The target is ribosomal protein L31e from Giardia: MGIVYEHTIRLNKAVRGKPSKKAAPIAIRAIRAQVEKLAKVEDVRLDPSVNVFVWSRGIRHVPRRIRLEVRLEGDDEHKFAYVINKDVENFKHLTTEKKGSEDGSE

The starting design is a minibinder of 87 residues: SFDKIMEFIDPIYQFVYSMIKGGSKISIEEIKFLIYILKFVIKILQDLLDQVPEDDEEDREYVEFYIDLAESFIELLEKILEEKENQ

Folding the sequences together gives this model.
Amino acid sequence: MGIVYEHTIRLNKAVRGKPSKKAAPIAIRAIRAQVEKLAKVEDVRLDPSVNVFVWSRGIRHVPRRIRLEVRLEGDDEHKFAYVINKDVENFKHLTTEKKGSEDGSE
Amino acid sequence: SFDKIMEFIDPIYQFVYSMIKGGSKISIEEIKFLIYILKFVIKILQDLLDQVPEDDEEDREYVEFYIDLAESFIELLEKILEEKENQ
């Protein structure tokens, strides 16, 4: 098992000031961008749970936050991030976490 | 318009989502039917995407999201189908 991150994204901030009709696709773009930065890979693959969660209240009413499990996978020649919706009851006090390696590993 | 097309498609997606949440009670025949319908929806959306101007990035992203969402539902349904066929 490689490196796994847990990260919360504030989707309402990502879609602020954008047309509500297109909030869901804008939220997906923000998710991809933040995961690329977090995992330092360009290849971001979304589990079906992410698209469904972002859409779950309709295309115009994106949830305020999403908690993601980001699995860094692949071989040495091609690393990619696999992103899964981590269903949580409460987003309060959740911070970005990195698992699957020792603290201070680089 | 895009809004009118999405008004017809959103109930289909809502129905698929409710069937997936119902989990083990969905029959193999129902799963195959939903996959067929979603593939048909994808063809409609691909035709719509071809009509969107290439420089209209927002409308293209909007249609592409619905295509991606249909593909997500198909993937979930295929996983359920595989589980039932292995029993």
């Amino acid at each position: 098992m490689g490196i796994v991150y847990e990260h919360t994204i504030r989707l309402n901030k990502a879609v602020r000031g954008k047309p509500s009709k297109k909030a869901a696709p804008i939220a997906i773009r923000a998710i991809r961008a933040q995961v690329e930065k977090l995992a330092k890979v360009e290849d971001v693959r979304l589990d079906p749970s992410v698209n469904v969660f972002v859409w779950s209240r309709g295309i115009r009413h994106v949830p305020r936050r999403i908690r993601l499990e980001v699995r860094l996978e692949g071989d040495d020649e091609h690393k990619f991030a696999y992103v899964i919706n981590k269903d949580v009851e409460n987003f309060k006090h959740l911070t970005t976490e990195k698992k699957g390696s020792e603290d201070g590993s680089e | 318009s895009f809004d009118k097309i999405m008004e017809f498609i959103d109930p289909i997606y809502q129905f698929v989502y409710s069937m997936i949440k119902g989990g083990s009670k969905i029959s193999i025949e129902e799963i195959k039917f939903l996959i067929y319908i979603l593939k048909f929806v994808i063809k409609i959306l691909q035709d719509l995407l071809d009509q969107v101007p290439e420089d209209d990035e927002e409308d293209r992203e909007y249609v592409e999201f619905y295509i991606d969402l249909a593909e997500s539902f198909i993937e979930l349904l295929e996983k359920i189908l595989e589980e039932k066929e292995n029993q």

The binder's first and third helices face a site built around two target helices. One carries Ala24, Pro25, Ile28 and Arg29, and the other Pro48, Asn51, Val52, Trp55 and Ser56. The target's Lys21, Lys22 and Ile59 lie nearby. Every structure and binding effect described here is computed, not measured.

## Positions 14, 17, 72 and 73

What does Q14Y/Y17L/S72F/F73I do to the starting design? The binder's Gln14, Tyr17 and Phe73 all rest on target Trp55, and the latter two also touch Val52. Ser72 meets target Pro48 and hydrogen bonds to Asn51.

The variant is expected to be a much weaker binder and is dropped. It has no reliable modelled placement on the target. Losing two aromatic rings and a hydrogen bond could be responsible, but the mutations cannot be judged separately.

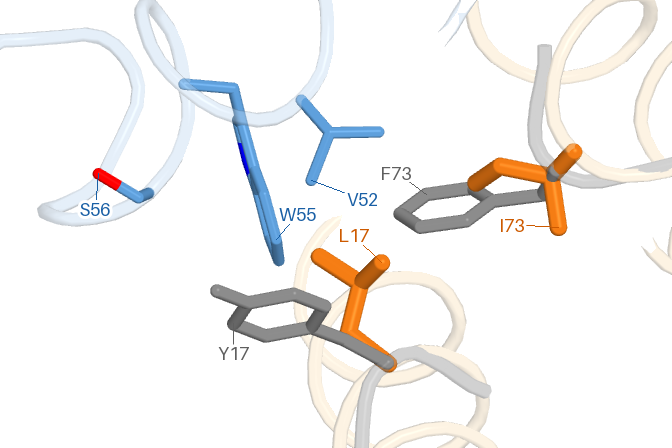
Y17L and F73I are laid onto the starting pose by target Val52, Trp55 and Ser56, with old side chains gray, new ones orange and target residues blue. Here and below, any dashes link polar atoms that lie close in one sampled model; the text goes by what most predictions agree on, which may be fewer bonds.

## Glutamine at 75

How does E75Q fare? Glu75, on the binder's third helix, lies against target Pro48.

A stronger binder is expected, and this becomes the best design so far. Gln75 keeps the same contact. Proline offers no partner for a charge, so a neutral amide of similar size may be easier to shield from water here.

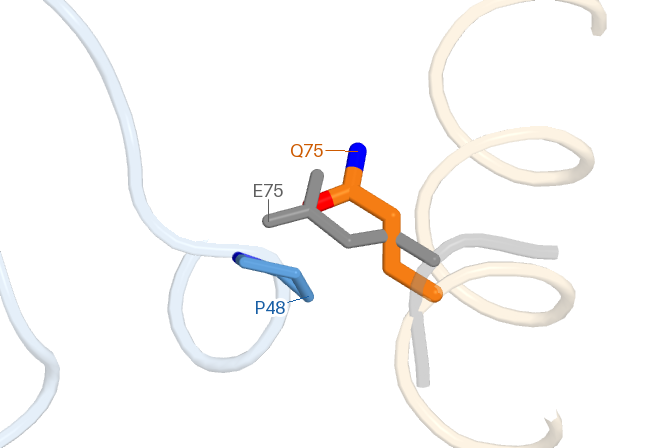
E75Q is shown beside target Pro48.

## Tyrosine at 58

What follows from E58Y? In the binder's third helix, Glu58 lies along target Lys22 and forms a salt bridge with it.

The expected result is a weaker binder, so Glu58 stays. Tyrosine still touches Lys22, but the salt bridge is gone, and ring packing apparently does not replace it.

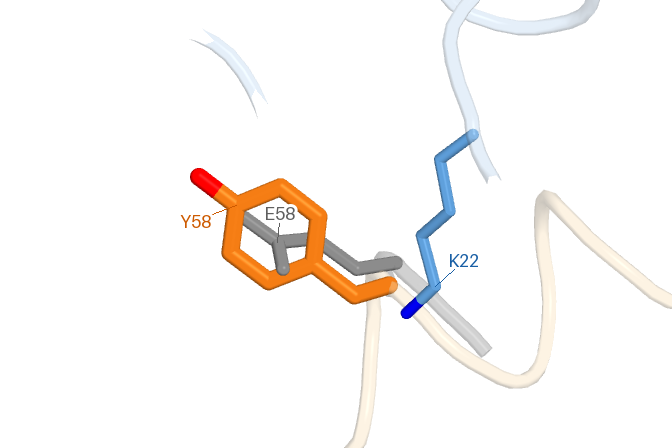
E58Y appears with target Lys22.

## Leucine at 75

What about Q75L? The binder's newly adopted Gln75 touches only target Pro48.

This is expected to be a weaker binder, and glutamine remains. Leu75 also meets Pro48, so the contacts do not explain the difference. The position may be partly exposed to water, suiting a neutral polar group more than either a charge or a hydrocarbon.

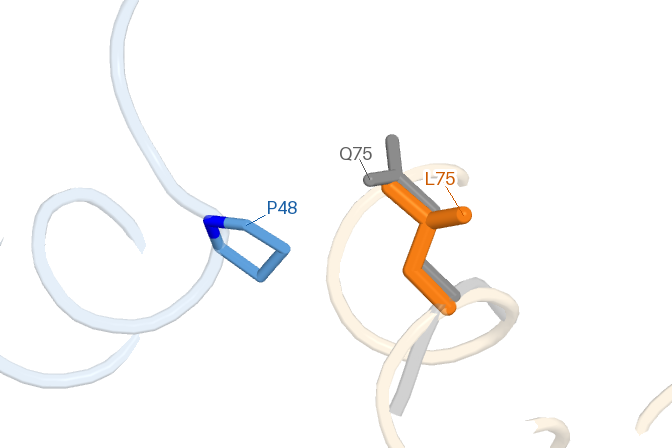
Q75L is drawn next to target Pro48.

## Arginine at 17

How does Y17R change things? In the best design so far, Tyr17 of the first helix spans target Val52, Trp55 and Ser56.

Binding is predicted to weaken, and the mutation is set aside. Arg17 retains only Trp55, although the binder's Asp10 gains a hydrogen bond to that residue. A flexible, charged chain probably covers this largely nonpolar patch less well than a flat ring.

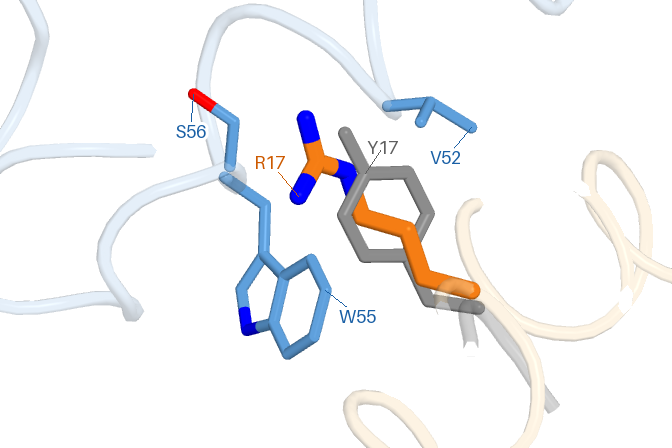
Y17R is shown with target Val52, Trp55 and Ser56.

## Positions 17, 65, 66 and 76

What is the effect of Y17F/F65L/Y66Q/L76M? Besides Tyr17, this replaces the binder's Phe65, which touches target Ala24, Pro25, Ile28, Trp55 and Ile59. Tyr66 rests on target Ile59, and Leu76 on Pro48.

A much weaker binder is expected, so none of these is kept. Leu65 reaches only Pro25, Gln66 shifts to Trp55, and the binder's residues 13, 14 and 17 all lose Trp55. Met76 adds target Ser49 and Val52, and other contacts form with target Lys21 and Ile59. The interface seems to rearrange, plausibly because the broad packing of Phe65 is lost, though that mutation is not tested alone.

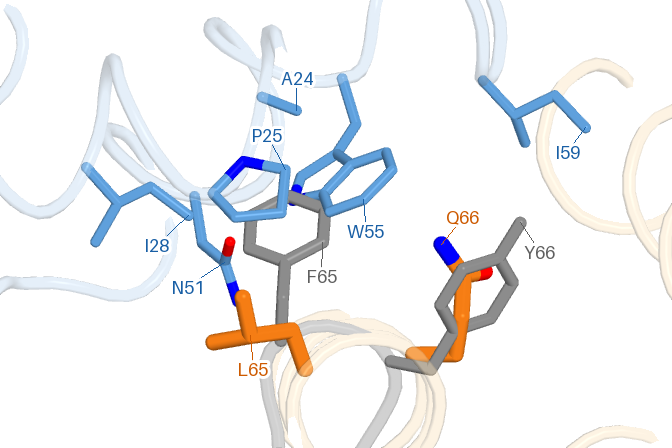
F65L and Y66Q are drawn among target Ala24, Pro25, Ile28, Asn51, Trp55 and Ile59.

## Positions 17, 61, 69 and 76

Where does Y17I/E61R/L69I/L76I lead? The binder's Glu61 touches target Pro25 and forms a salt bridge with Arg29, while Leu69 sits against Asn51, Val52 and Trp55. Tyr17 and Leu76 have the contacts described above.

This variant is expected to be a far weaker binder and is discarded. Arg61 puts a positive charge near target Arg29. Ile17 and Ile69 both lose Val52, and Ile76 keeps Pro48. The binder's Phe65 also loses Ile59, and its Phe73 loses Trp55. Repulsion and looser packing may both contribute.

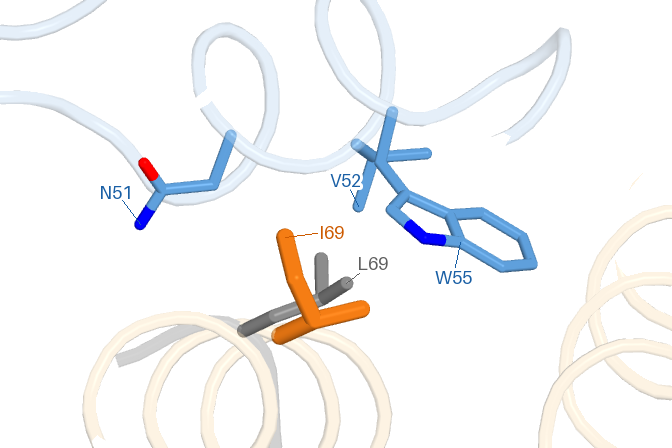
L69I appears against target Asn51, Val52 and Trp55.

## Tryptophan at 76

What does L76W bring? Leu76, toward the end of the binder's third helix, contacts target Pro48.

The expectation is a weaker binder, so leucine stays. Trp76 touches both Pro48 and Val52, which shows that an added contact need not help. The bulky ring may fit awkwardly, but the contacts give no clear cause.

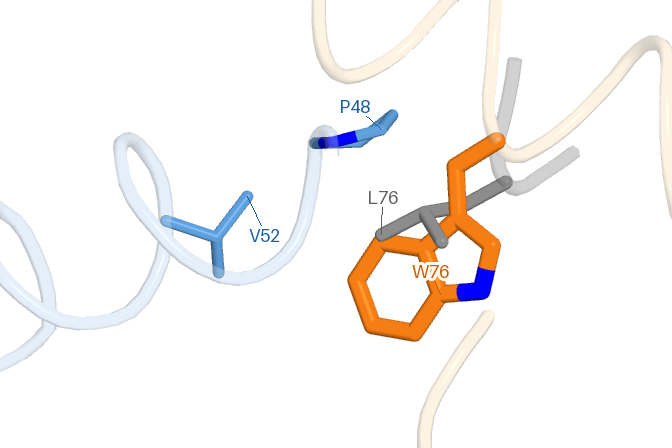
L76W is shown with target Pro48 and Val52.

## Positions 17, 58, 66 and 76

How does Y17K/E58W/Y66E/L76H turn out? The binder's Tyr17 covers the patch around target Trp55, Glu58 pairs with Lys22, Tyr66 meets Ile59, and Leu76 meets Pro48.

It is expected to be a much weaker binder and is not carried forward. No trustworthy pose emerges, so its contacts are unknown. Removing a salt bridge while placing charged or polar groups on nonpolar surfaces is a plausible combined cause.

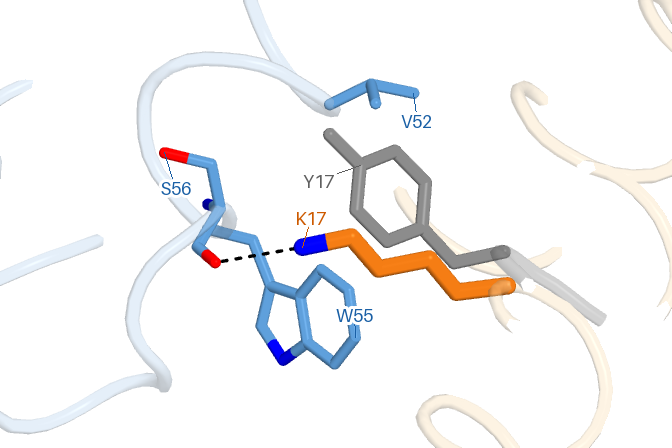
Y17K is drawn with target Val52, Trp55 and Ser56.

## Isoleucine at 13

What happens with Y13I? Tyr13 is one of the binder's first-helix residues leaning on target Trp55.

Predicted binding weakens, and Tyr13 is retained. Ile13 still touches Trp55. Its short side chain, branched close to the backbone, may fit the indole ring less closely.

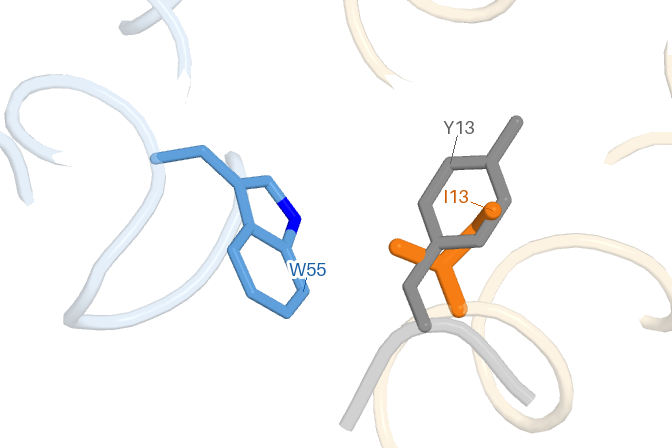
Y13I is shown beside target Trp55.

## Glutamate at 8

What comes of F8E? Phe8, in the binder's first helix, has no lasting contact with the target.

The variant is expected to bind about equally well, and the best design so far is unchanged. Glu8 makes no lasting contact either, which probably explains why so different a side chain matters so little.

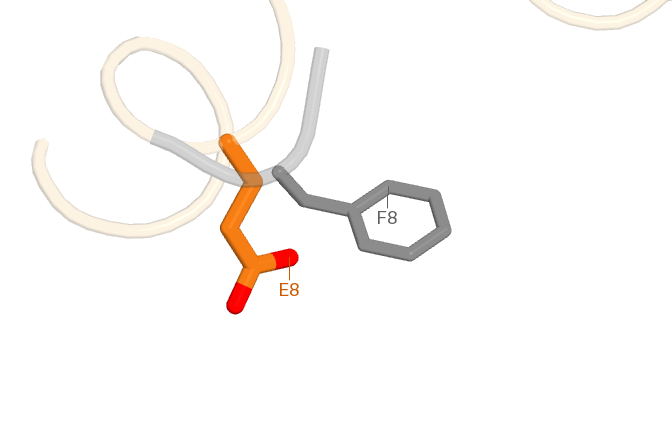
F8E is shown with no target residue close enough to draw.

## Phenylalanine at 58

How does E58F compare? It replaces the binder glutamate that forms a salt bridge with target Lys22.

A far weaker binder is expected, so Glu58 stays. Phe58 touches Lys22 and hydrogen bonds to it through the backbone, but offers no charge. Both single aromatic replacements suggest that the salt bridge matters, though the contacts leave unclear why phenylalanine costs more than tyrosine.

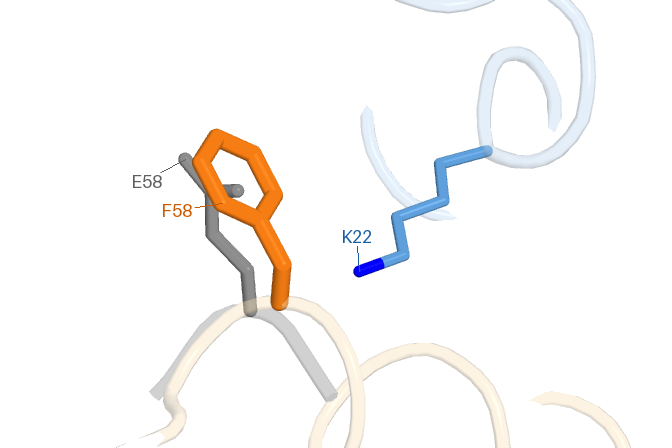
E58F appears next to target Lys22.

## Positions 17, 18, 23 and 62

What does Y17K/S18A/G23S/Y62W do? On the binder, Tyr17 spans target Val52, Trp55 and Ser56, and Tyr62 rests on target Ile59. The binder's Ser18 and loop residue Gly23 make no steady target contact.

This one is expected to be a weaker binder and is left behind. Lys17 keeps Trp55 and hydrogen bonds to the Ser56 backbone, but loses Val52. Trp62 adds target Lys21 and Lys22, while Ala18 and Ser23 stay clear of the target. The binder's Glu7 pairs with target Arg60, and its Asp10 hydrogen bonds to Trp55. Losing the ring at 17 may outweigh these gains, although the causes are not separated.

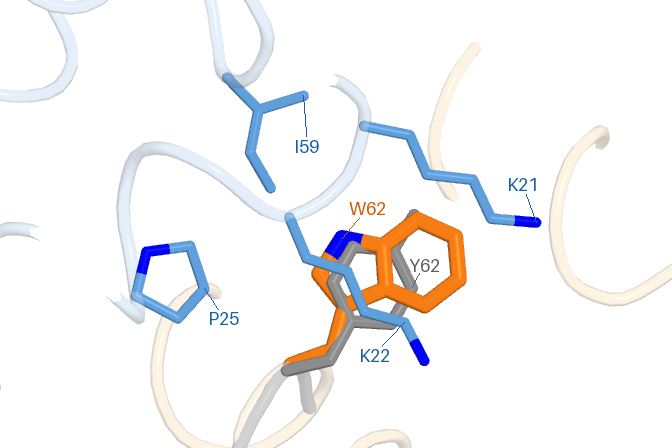
Y62W is drawn with target Lys21, Lys22, Pro25 and Ile59.

## Valine at 17

What is the result of Y17V? This again changes the binder tyrosine lying across target Val52, Trp55 and Ser56.

The variant is expected to be a much weaker binder, and tyrosine stays. Val17 touches only Trp55. Since nonpolar valine fares poorly, as charged arginine does, the position probably needs the ring's reach and shape as well as its hydrophobicity.

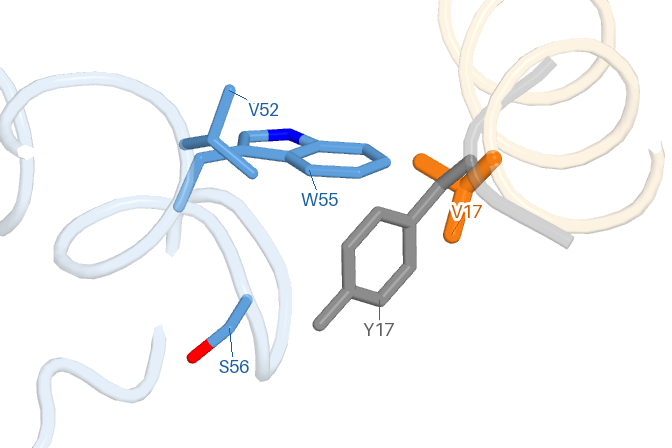
Y17V is shown against target Val52, Trp55 and Ser56.

## Positions 8, 13, 54 and 59

How does F8E/Y13M/E54K/D59N fare? The binder's Tyr13 leans on target Trp55, and its Asp59 forms a salt bridge with target Lys22. Its Phe8 and loop residue Glu54 have no steady target contact.

The variant is expected to be a stronger binder and becomes the best design so far, with all its mutations joining E75Q. Met13 keeps Trp55, Asn59 hydrogen bonds to Lys22, and Glu8 and Lys54 remain off the interface. The binder's Asp10 now packs against Trp55 and hydrogen bonds to it, Glu61 adds packing with target Arg29, and Asp3 loses its salt bridge to target Lys21. Flexible methionine may fit Trp55 in a way isoleucine cannot. F8E makes little difference alone, but no single mutation can be credited.

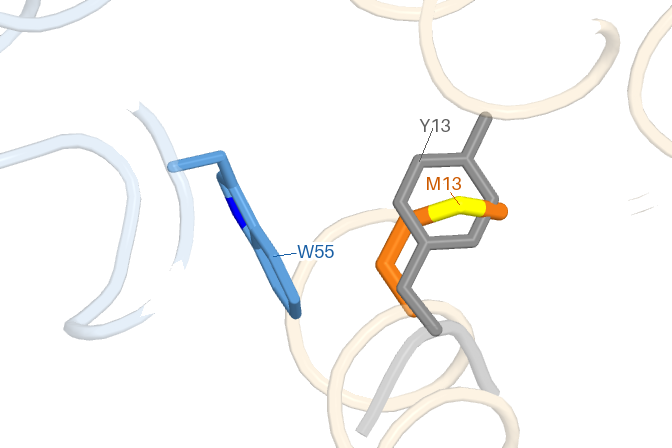
Y13M appears beside target Trp55.

## Arginine at 66

What follows from Y66R? Tyr66, on the binder's third helix, rests against target Ile59.

A much weaker binder is expected, and the mutation is rejected. Arg66 only grazes Ile59. The binder also loses the Asp10 hydrogen bond to Trp55, the Glu61 packing with Arg29 and the Leu69 contact with Val52. The tyrosine ring may therefore both cover a nonpolar residue and steady the surrounding interface.

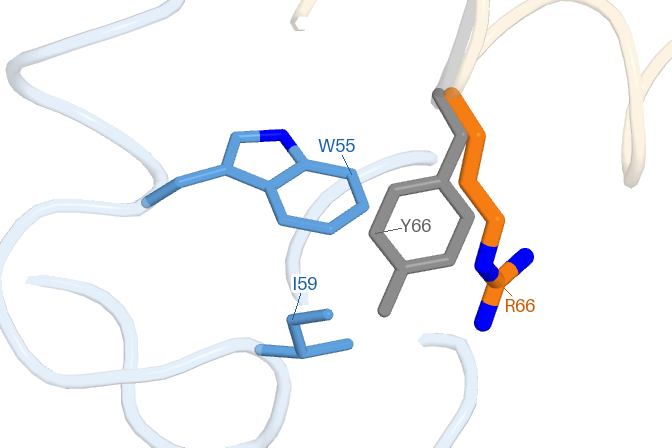
Y66R is drawn with target Trp55 and Ile59.

## What the target wants

The best design overall carries F8E/Y13M/E54K/D59N/E75Q. It is expected to be a stronger binder than the start, and its interface is modelled with confidence.

Its sequence is: SFDKIMEEIDPIMQFVYSMIKGGSKISIEEIKFLIYILKFVIKILQDLLDQVPKDDEENREYVEFYIDLAESFIQLLEKILEEKENQ

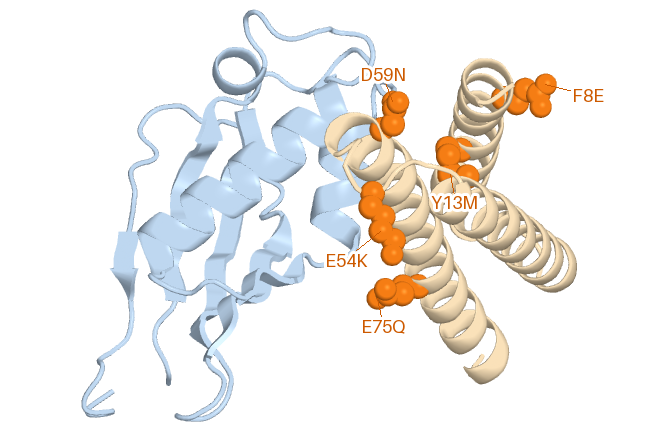
The final complex has the target in pale blue, the binder in pale orange and side chains that differ from the start as orange spheres.

The predictions favor close packing around target Trp55, supplied by the binder's Asp10, Met13, Gln14, Tyr17, Phe65, Leu69 and Phe73. Tyrosine is preferred at binder position 17, where it also covers Val52 and Ser56, and at 66, against target Ile59. Phe65 joins both target helices, though it is changed only in combination, as are Leu69 and Phe73.

At the edges, the predictions favor glutamate at binder position 58 facing Lys22, and the best design keeps Glu61 facing Arg29. Near target Pro48, they favor neutral, polar glutamine at 75 and leucine over tryptophan at 76, with Ser72 hydrogen bonding to Asn51.

They argue against arginine at 17 or 66, short branched side chains at 13 or 17, and aromatic rings at 58. A positive charge facing Arg29 also looks unfavorable, though it is never tested alone.